Q: How does a binder grip a surface where greasy side chains lie among acidic and basic ones? It has to cover the nonpolar parts without stranding a charge away from water. The target here is a GDYXXLXY domain-containing protein from Nitratireductor sp., and the binder is a nanobody.

The target sequence, possibly one domain of the protein: MKIKWILGGALLAVLLQSAALGKIIWDRHSLLENGREVVLQSAMVDPRDLFRGHYVTLNLSVGAMAEGTFTIDGELKTGEDIFVSLKPGEDGFWIADTLHAAMPENPSAPVLRGRLISERAVTGENGPRYVIRFPFDRYFADKTRARDLEKVRNDRKLGVIISVGENGEGAVKGISVDGDLVYVERVF

The starting nanobody: QVQLQESGGGSVQAGGSLKLSCAASGRTFGALAVGWFRQAPGQDREFVATISLTGETLYADSVKGRFTISRDNAKNTGYLQMNSLKPEDTAVYYCAALLSWNDRTGEDAAYWGQGTQVTVSS

Predicted starting complex, target first:
Amino acid sequence: MKIKWILGGALLAVLLQSAALGKIIWDRHSLLENGREVVLQSAMVDPRDLFRGHYVTLNLSVGAMAEGTFTIDGELKTGEDIFVSLKPGEDGFWIADTLHAAMPENPSAPVLRGRLISERAVTGENGPRYVIRFPFDRYFADKTRARDLEKVRNDRKLGVIISVGENGEGAVKGISVDGDLVYVERVF
Amino acid sequence: QVQLQESGGGSVQAGGSLKLSCAASGRTFGALAVGWFRQAPGQDREFVATISLTGETLYADSVKGRFTISRDNAKNTGYLQMNSLKPEDTAVYYCAALLSWNDRTGEDAAYWGQGTQVTVSS
């Protein structure tokens, strides 16, 4: 009698866990298929990523911004989520339009969710005022792709194509160099 | 100020082919998806095709298999190859730069071209 209830409980837990994993896979597929596309400029990939062995760090321009290039909506707090509204810029890259303390309701433009790491880069006064971490700024790539990205010179324009969802999630769809696609991420 | 300029329209007999081009100012198509829409006299604007930044495509059922959308980011230009044209394809064709690549309505268009006439005679 007790064994029957234990086995039933174990089966239910497996089914719930399998359903949770299925939802995660479906949400990622939907994000890549149905999200709004933006192209974010990235600086040269950090050469120290080689000893990490599993990813390159994308130094996105929207992740390190000086004051005065965008508007602020609400009170931004270090350590909390913030939301970056984006607009098409010049040179084929999207730039920040507004930094929001809360997800805007019914946004007309793509909005990325990030974590405010530092509101003030104090050393040198010329550093970025806002440092924002995004979940996708650690880009997992095999050794060959990582090496190729590390060789991109500073005078070349590295573009990261991101699919942006309604909740501010982003996923990398592809990488471009000087506007030319170099890598495309497959959905499944 | 972003400008989209369509070209390549004209008159052709049924079964013929045309290739439309959409040249954008700056690097607009480096940052936005390309869309083609059309409007026949007395009708609402109709979705034709879109292509994403990574090359994914959508087509209206009425043109699928006959039309091919493409893009050349180096030239900042989108293309619509139209084969096996029918009189029903007669319309003004509009190029759009889209915020959402899967936008079948054009409501999410950031910029529109002026349009180019395509006429298919029987």

A: Every structure and every effect on binding here comes from computation, not experiment. Residues are numbered sequentially along each chain, not by an antibody scheme. Each variant is built on the best design so far, the reference, and compared with it.

Q: Can R27A in CDR1, with S52Y, L53I and T54W in CDR2, be regarded as beneficial?

A: No, the set is predicted to be highly detrimental. In the reference, binder Arg27 rests against target Asp91, and binder Leu53 and Thr54 both meet target Ile161. The variant has no reliable bound pose. Two new aromatic rings may crowd CDR2, but no single mutation can be blamed.

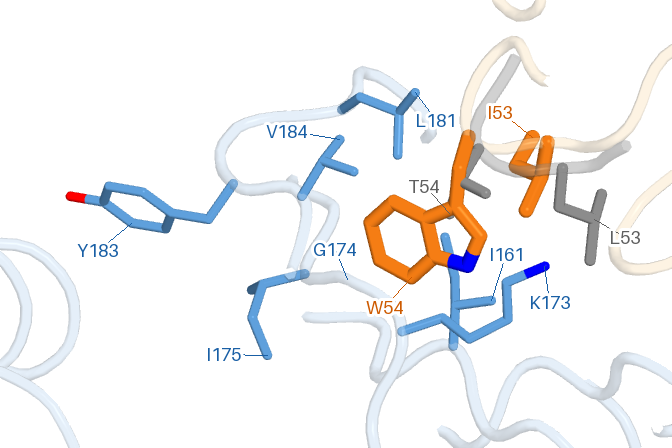
T54W and L53I are laid onto the reference pose near target Ile161, Lys173 and Val184, with old side chains gray, new ones orange and target residues blue. In every panel, a dashed line is a polar contact in that particular model; the text goes by what most predictions agree on, which may be fewer bonds.

Q: True or false: L99Q, in CDR3, would cost the binder some binding.

A: False; predicted binding is about the same, and the reference stays. Binder Leu99 lies against target Trp94, whereas glutamine only grazes that ring and target Glu37. Binder Asn102 also loses its hydrogen bond to target Asn34. Neither original contact seems essential.

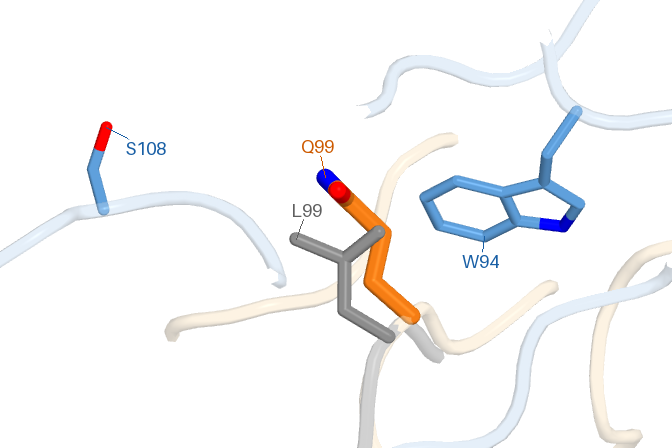
L99Q is shown with target Trp94 and Ser108.

Q: Does L53E improve binding?

A: No, it makes predicted binding far worse. Binder Leu53 nestles against target Glu37 and Ile161, and its backbone hydrogen-bonds to that glutamate. The variant finds no dependable pose, plausibly because it puts a carboxylate between another acid and a nonpolar side chain.

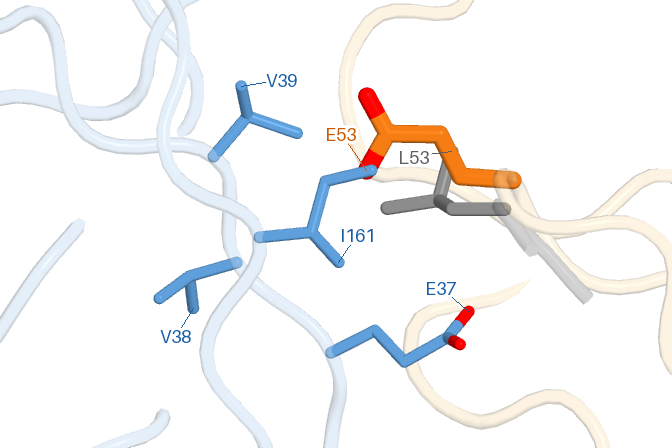
L53E is laid onto the reference pose beside target Glu37, Val39 and Ile161.

Q: Is the interaction likely to be reinforced by S52G?

A: No, it is predicted to be severely undermined. Binder Ser52 only brushes target Glu37 and Lys173, and glycine still brushes the former. The bond from binder Asn102 to target Asn34 goes, but L99Q loses that harmlessly, so the contacts don't explain the drop. Glycine may make CDR2 too flexible.

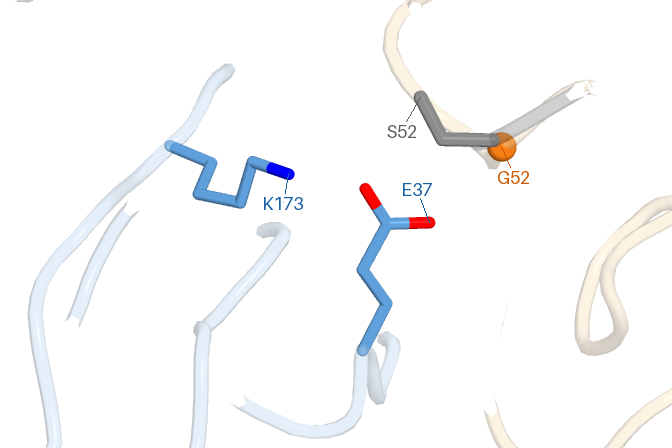
S52G is shown with target Glu37 and Lys173.

Q: Classify L53N as affinity-enhancing, affinity-reducing or neutral.

A: Strongly affinity-reducing, in the prediction, with no convincing pose. Asparagine is near leucine's size and uncharged, so charge repulsion cannot be the whole story at this position. A polar amide probably makes a poor neighbour for target Ile161.

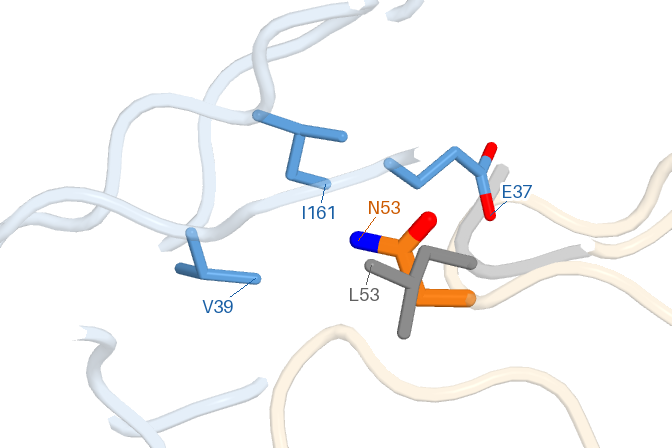
L53N is laid onto the reference pose beside target Glu37, Val39 and Ile161.

Q: Can A31G, in CDR1, be counted as beneficial?

A: No, it is predicted to be detrimental. Glycine keeps the backbone hydrogen bond from binder Ala31 to target Trp94 but gives up the packing against target Gly92. A new hydrogen bond from binder Ser52 to target Glu37 does not compensate. The methyl group may supply both a close fit and some stiffness.

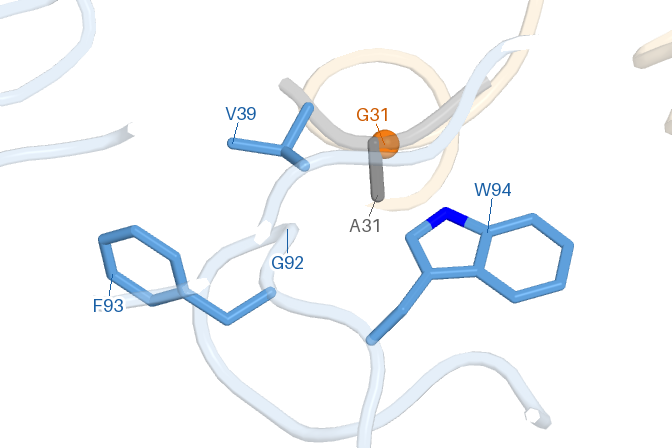
A31G is shown with target Val39, Gly92, Phe93 and Trp94.

Q: True or false: combining L32D, L53T, L99N and S100P would cost binding.

A: True, much of the predicted binding is lost, and no clear pose remains. Binder Leu32 and Leu99 both lean on target Trp94, and binder Leu53 on target Ile161. All become polar while proline constrains CDR3. Lost nonpolar cover is a reasonable guess, though the effects cannot be separated.

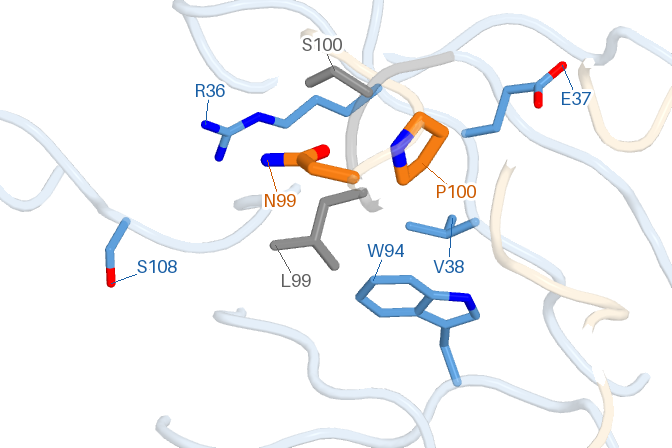
L99N and S100P are laid onto the reference pose near target Arg36, Glu37 and Trp94.

Q: Does T54N improve binding?

A: No, computed binding is far worse. Binder Thr54 fits among target Ile161, Lys173 and Val184, while the variant's placement is uncertain. Threonine's compact, branched shape may suit that niche better than an amide does.

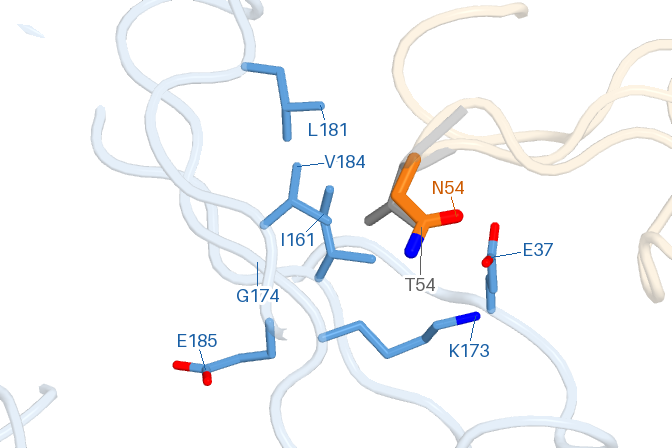
T54N is shown with target Ile161, Lys173, Leu181 and Val184.

Q: Is L53R likely to reinforce the interaction?

A: No, it is expected to undermine it badly. Arginine could in principle pair with target Glu37, yet no trustworthy pose emerges. As with glutamate and asparagine, a polar group seems unwelcome where leucine meets target Ile161.

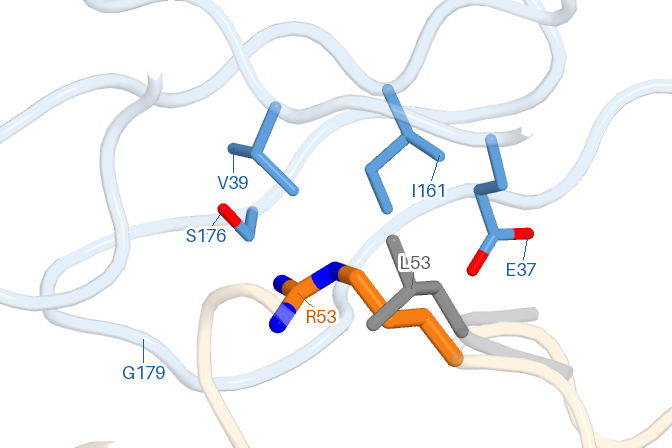
L53R is shown with target Glu37, Val39 and Ile161.

Q: How would you classify G30Q, A33Y, S52N and T54V together?

A: As sharply reducing predicted affinity. Binder Gly30, Ala33 and Ser52 only skim the target in the reference, and all grow larger, while binder Thr54 loses its hydroxyl. The variant has no settled pose. Crowding is possible, and valine's own effect remains unknown.

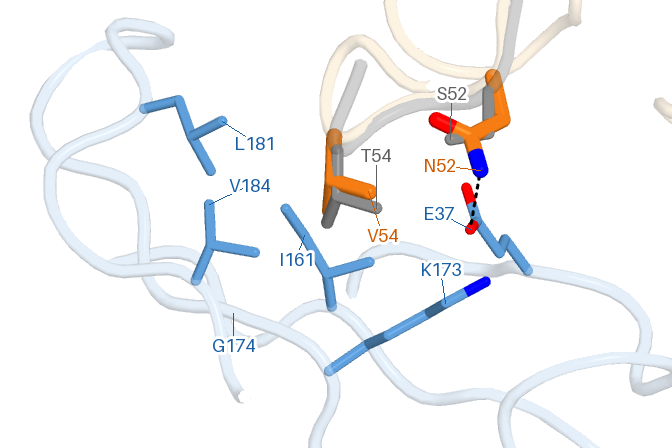
T54V and S52N are shown with target Glu37, Ile161, Lys173 and Val184.

Q: Can A31G, L32V, L53A and S100K together be regarded as beneficial?

A: No, they are predicted to be inconsequential overall, so none is kept. Binder Gly31 loses its hold on target Gly92 and Trp94, though binder Val32 still meets that ring. Binder Ala53 keeps the backbone bond to target Glu37 without leucine's packing, and binder Arg27 and Trp101 lose packing too. However, binder Lys100 lies along target Arg36, which serine hardly reached, and forms a salt bridge with target Glu166. Gains may offset losses; in this company, at least, a small nonpolar residue can replace binder Leu53.

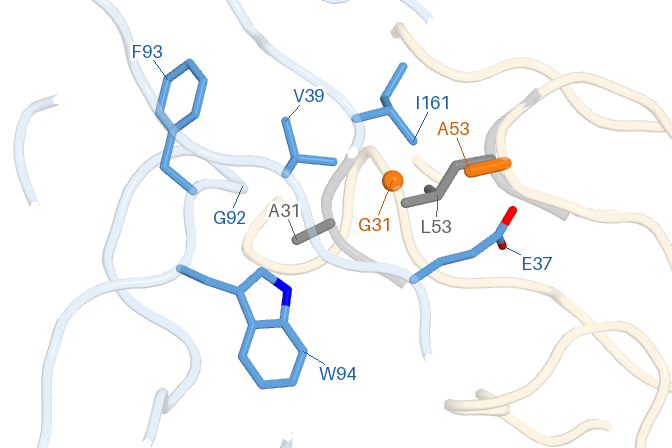
L53A and A31G are shown with target Glu37, Gly92, Trp94 and Ile161.

Q: True or false: T54R would cost binding.

A: True, the modelled loss is large, and the binder cannot be placed with confidence. Arginine is probably too long for threonine's niche, and it would bring a positive charge close to target Lys173.

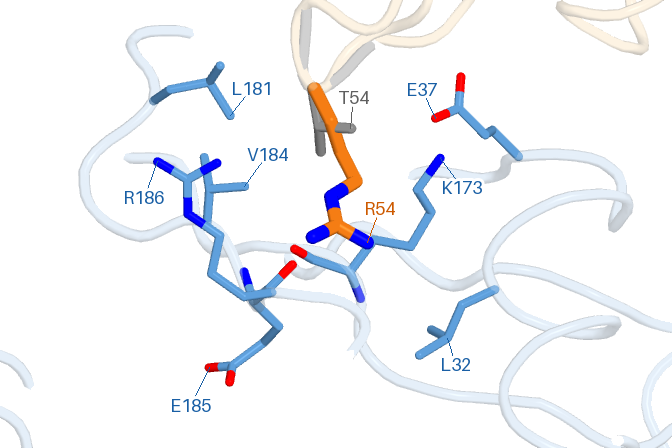
T54R is laid onto the reference pose near target Lys173, Leu181 and Val184.

Q: Does D108W, in CDR3, improve binding?

A: No, it makes predicted binding far worse. Binder Asp108 forms a salt bridge with target Arg36. Tryptophan can stack against arginine, but no reliable pose appears, suggesting that the lost charge, the added bulk or both are costly.

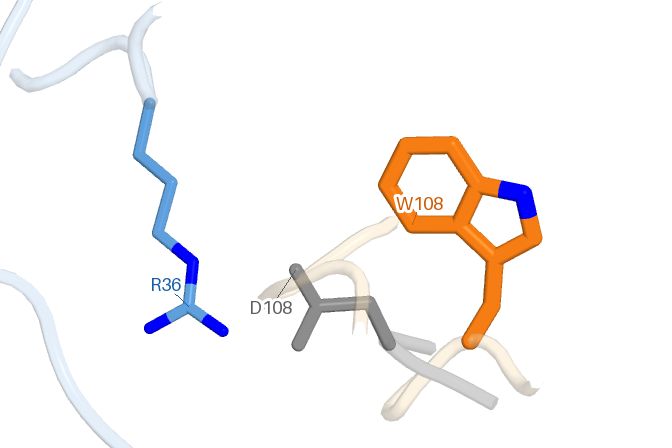
D108W is laid onto the reference pose beside target Arg36.

Q: Is the interaction likely to be reinforced by L53P?

A: No, it is predicted to be greatly weakened, with no well-defined pose. Proline is nonpolar, but it lacks a backbone NH and restricts the loop's shape. It may therefore disrupt the backbone bond to target Glu37 as well as leucine's packing.

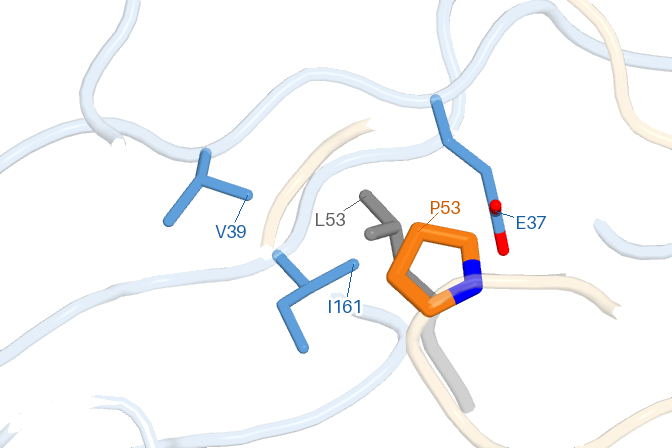
L53P is laid onto the reference pose beside target Glu37, Val39 and Ile161.

Q: Classify the variant with G30F and L32F in CDR1 and S100H and D108E in CDR3.

A: Affinity-enhancing, by prediction, and it becomes the reference. Binder Phe32 keeps leucine's contact with target Trp94 and also reaches target Pro88. Where serine only grazed target Arg36, binder His100 lies against it and hydrogen-bonds both to it and to the backbone of target Asn34. Binder Glu108 preserves the salt bridge to target Arg36, while binder Phe30, like glycine, scarcely touches target Val39 and Gly92. The new contacts point to binder positions 32 and 100, but neither is isolated.

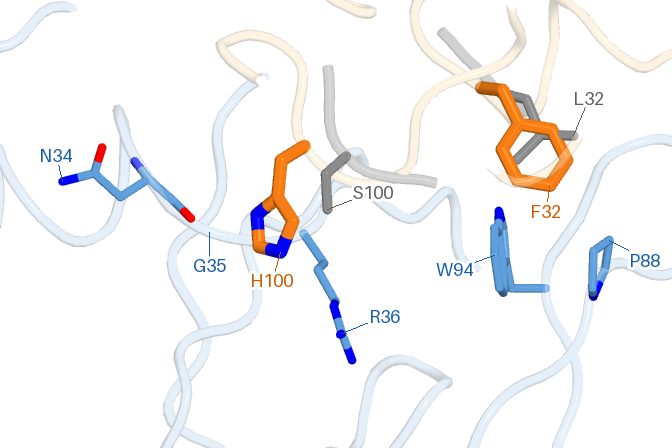
S100H and L32F are shown with target Asn34, Arg36, Pro88 and Trp94.

Q: Can N102R, in CDR3, be regarded as beneficial?

A: Yes, it is predicted to be beneficial, and it is carried forward. Binder Asn102 hydrogen-bonds to target Asn34 and the backbone of target Glu33. Arginine trades those bonds for a salt bridge with that glutamate. The charge pairing apparently outweighs them, even though binder Leu99 also slips away from target Arg36.

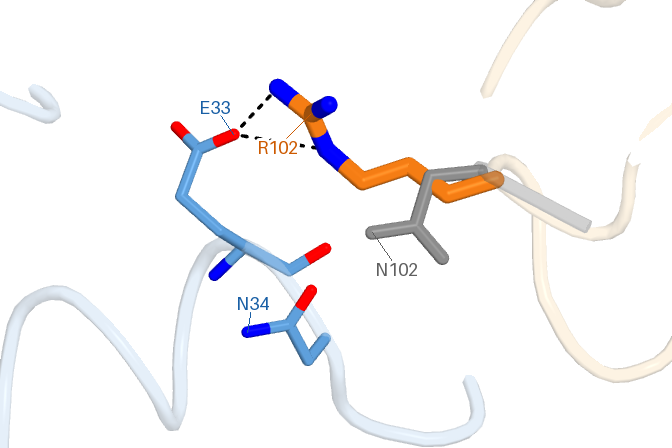
N102R is shown with target Glu33 and Asn34.

Q: True or false: S52G would cost binding in this new reference.

A: True, predicted binding is lost, so serine stays. The light touch on target Lys173 disappears again, and binder Trp101 loses its hydrogen bond to the backbone of target Glu33. Binder Leu99 regains target Arg36, and binder Glu56 no longer sits near the like charge of target Glu33, but that is not enough. Losses in both backgrounds suggest that serine helps hold CDR2 in shape.

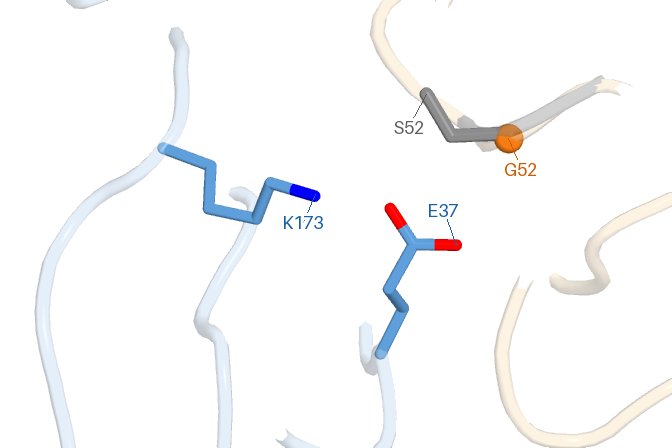
S52G is shown beside target Glu37 and Lys173.

Q: Does A110L, in CDR3, improve binding?

A: Yes, predicted binding improves, and the mutation is kept. Binder Ala110 has no steady target contact, whereas leucine reaches target Trp94, presumably covering more of its ring. Elsewhere, binder Phe30 settles against target Val39 and Phe93, and binder Leu53 against target Val39, although binder His100 stops packing against target Arg36.

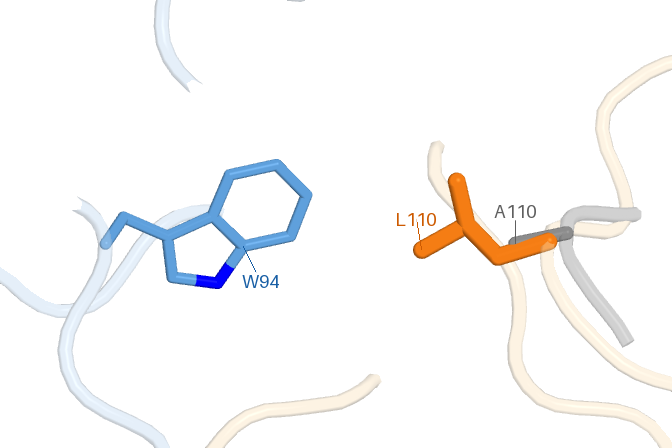
A110L is shown with target Trp94.

Q: Which design comes out best overall?

A: The one carrying G30F, L32F, S100H, N102R, D108E and A110L. It is predicted to bind far better than the start, and its modelled interface is confident.

Its sequence: QVQLQESGGGSVQAGGSLKLSCAASGRTFFAFAVGWFRQAPGQDREFVATISLTGETLYADSVKGRFTISRDNAKNTGYLQMNSLKPEDTAVYYCAALLHWRDRTGEEALYWGQGTQVTVSS

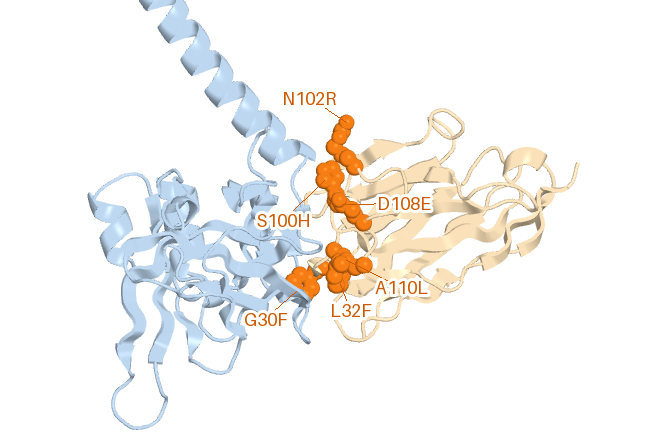
The whole final complex is shown with the target pale blue, the binder pale orange and the side chains that differ from the start as orange spheres.

Q: What does this target want from a binder?

A: The predictions favor nonpolar cover around target Trp94, supplied by binder Phe32, Leu110 and Leu99, though the last tolerates glutamine in the starting design. Binder Ala31 adds a backbone bond to that tryptophan, and binder Phe30 lies over target Val39 and Phe93. They also favor complementary polar groups in CDR3: an acid at 108 for target Arg36, arginine at 102 for target Glu33, and hydrogen bonds from binder His100 and Trp101 to the target backbone.

In CDR2, they favor keeping serine at 52, a nonpolar residue at 53 whose backbone can bond to target Glu37, and compact threonine at 54 against target Ile161, Lys173 and Val184. On the binder, they argue against polar side chains or proline at 53, asparagine or arginine at 54, tryptophan at 108, and a lone change to glycine at 31 or 52.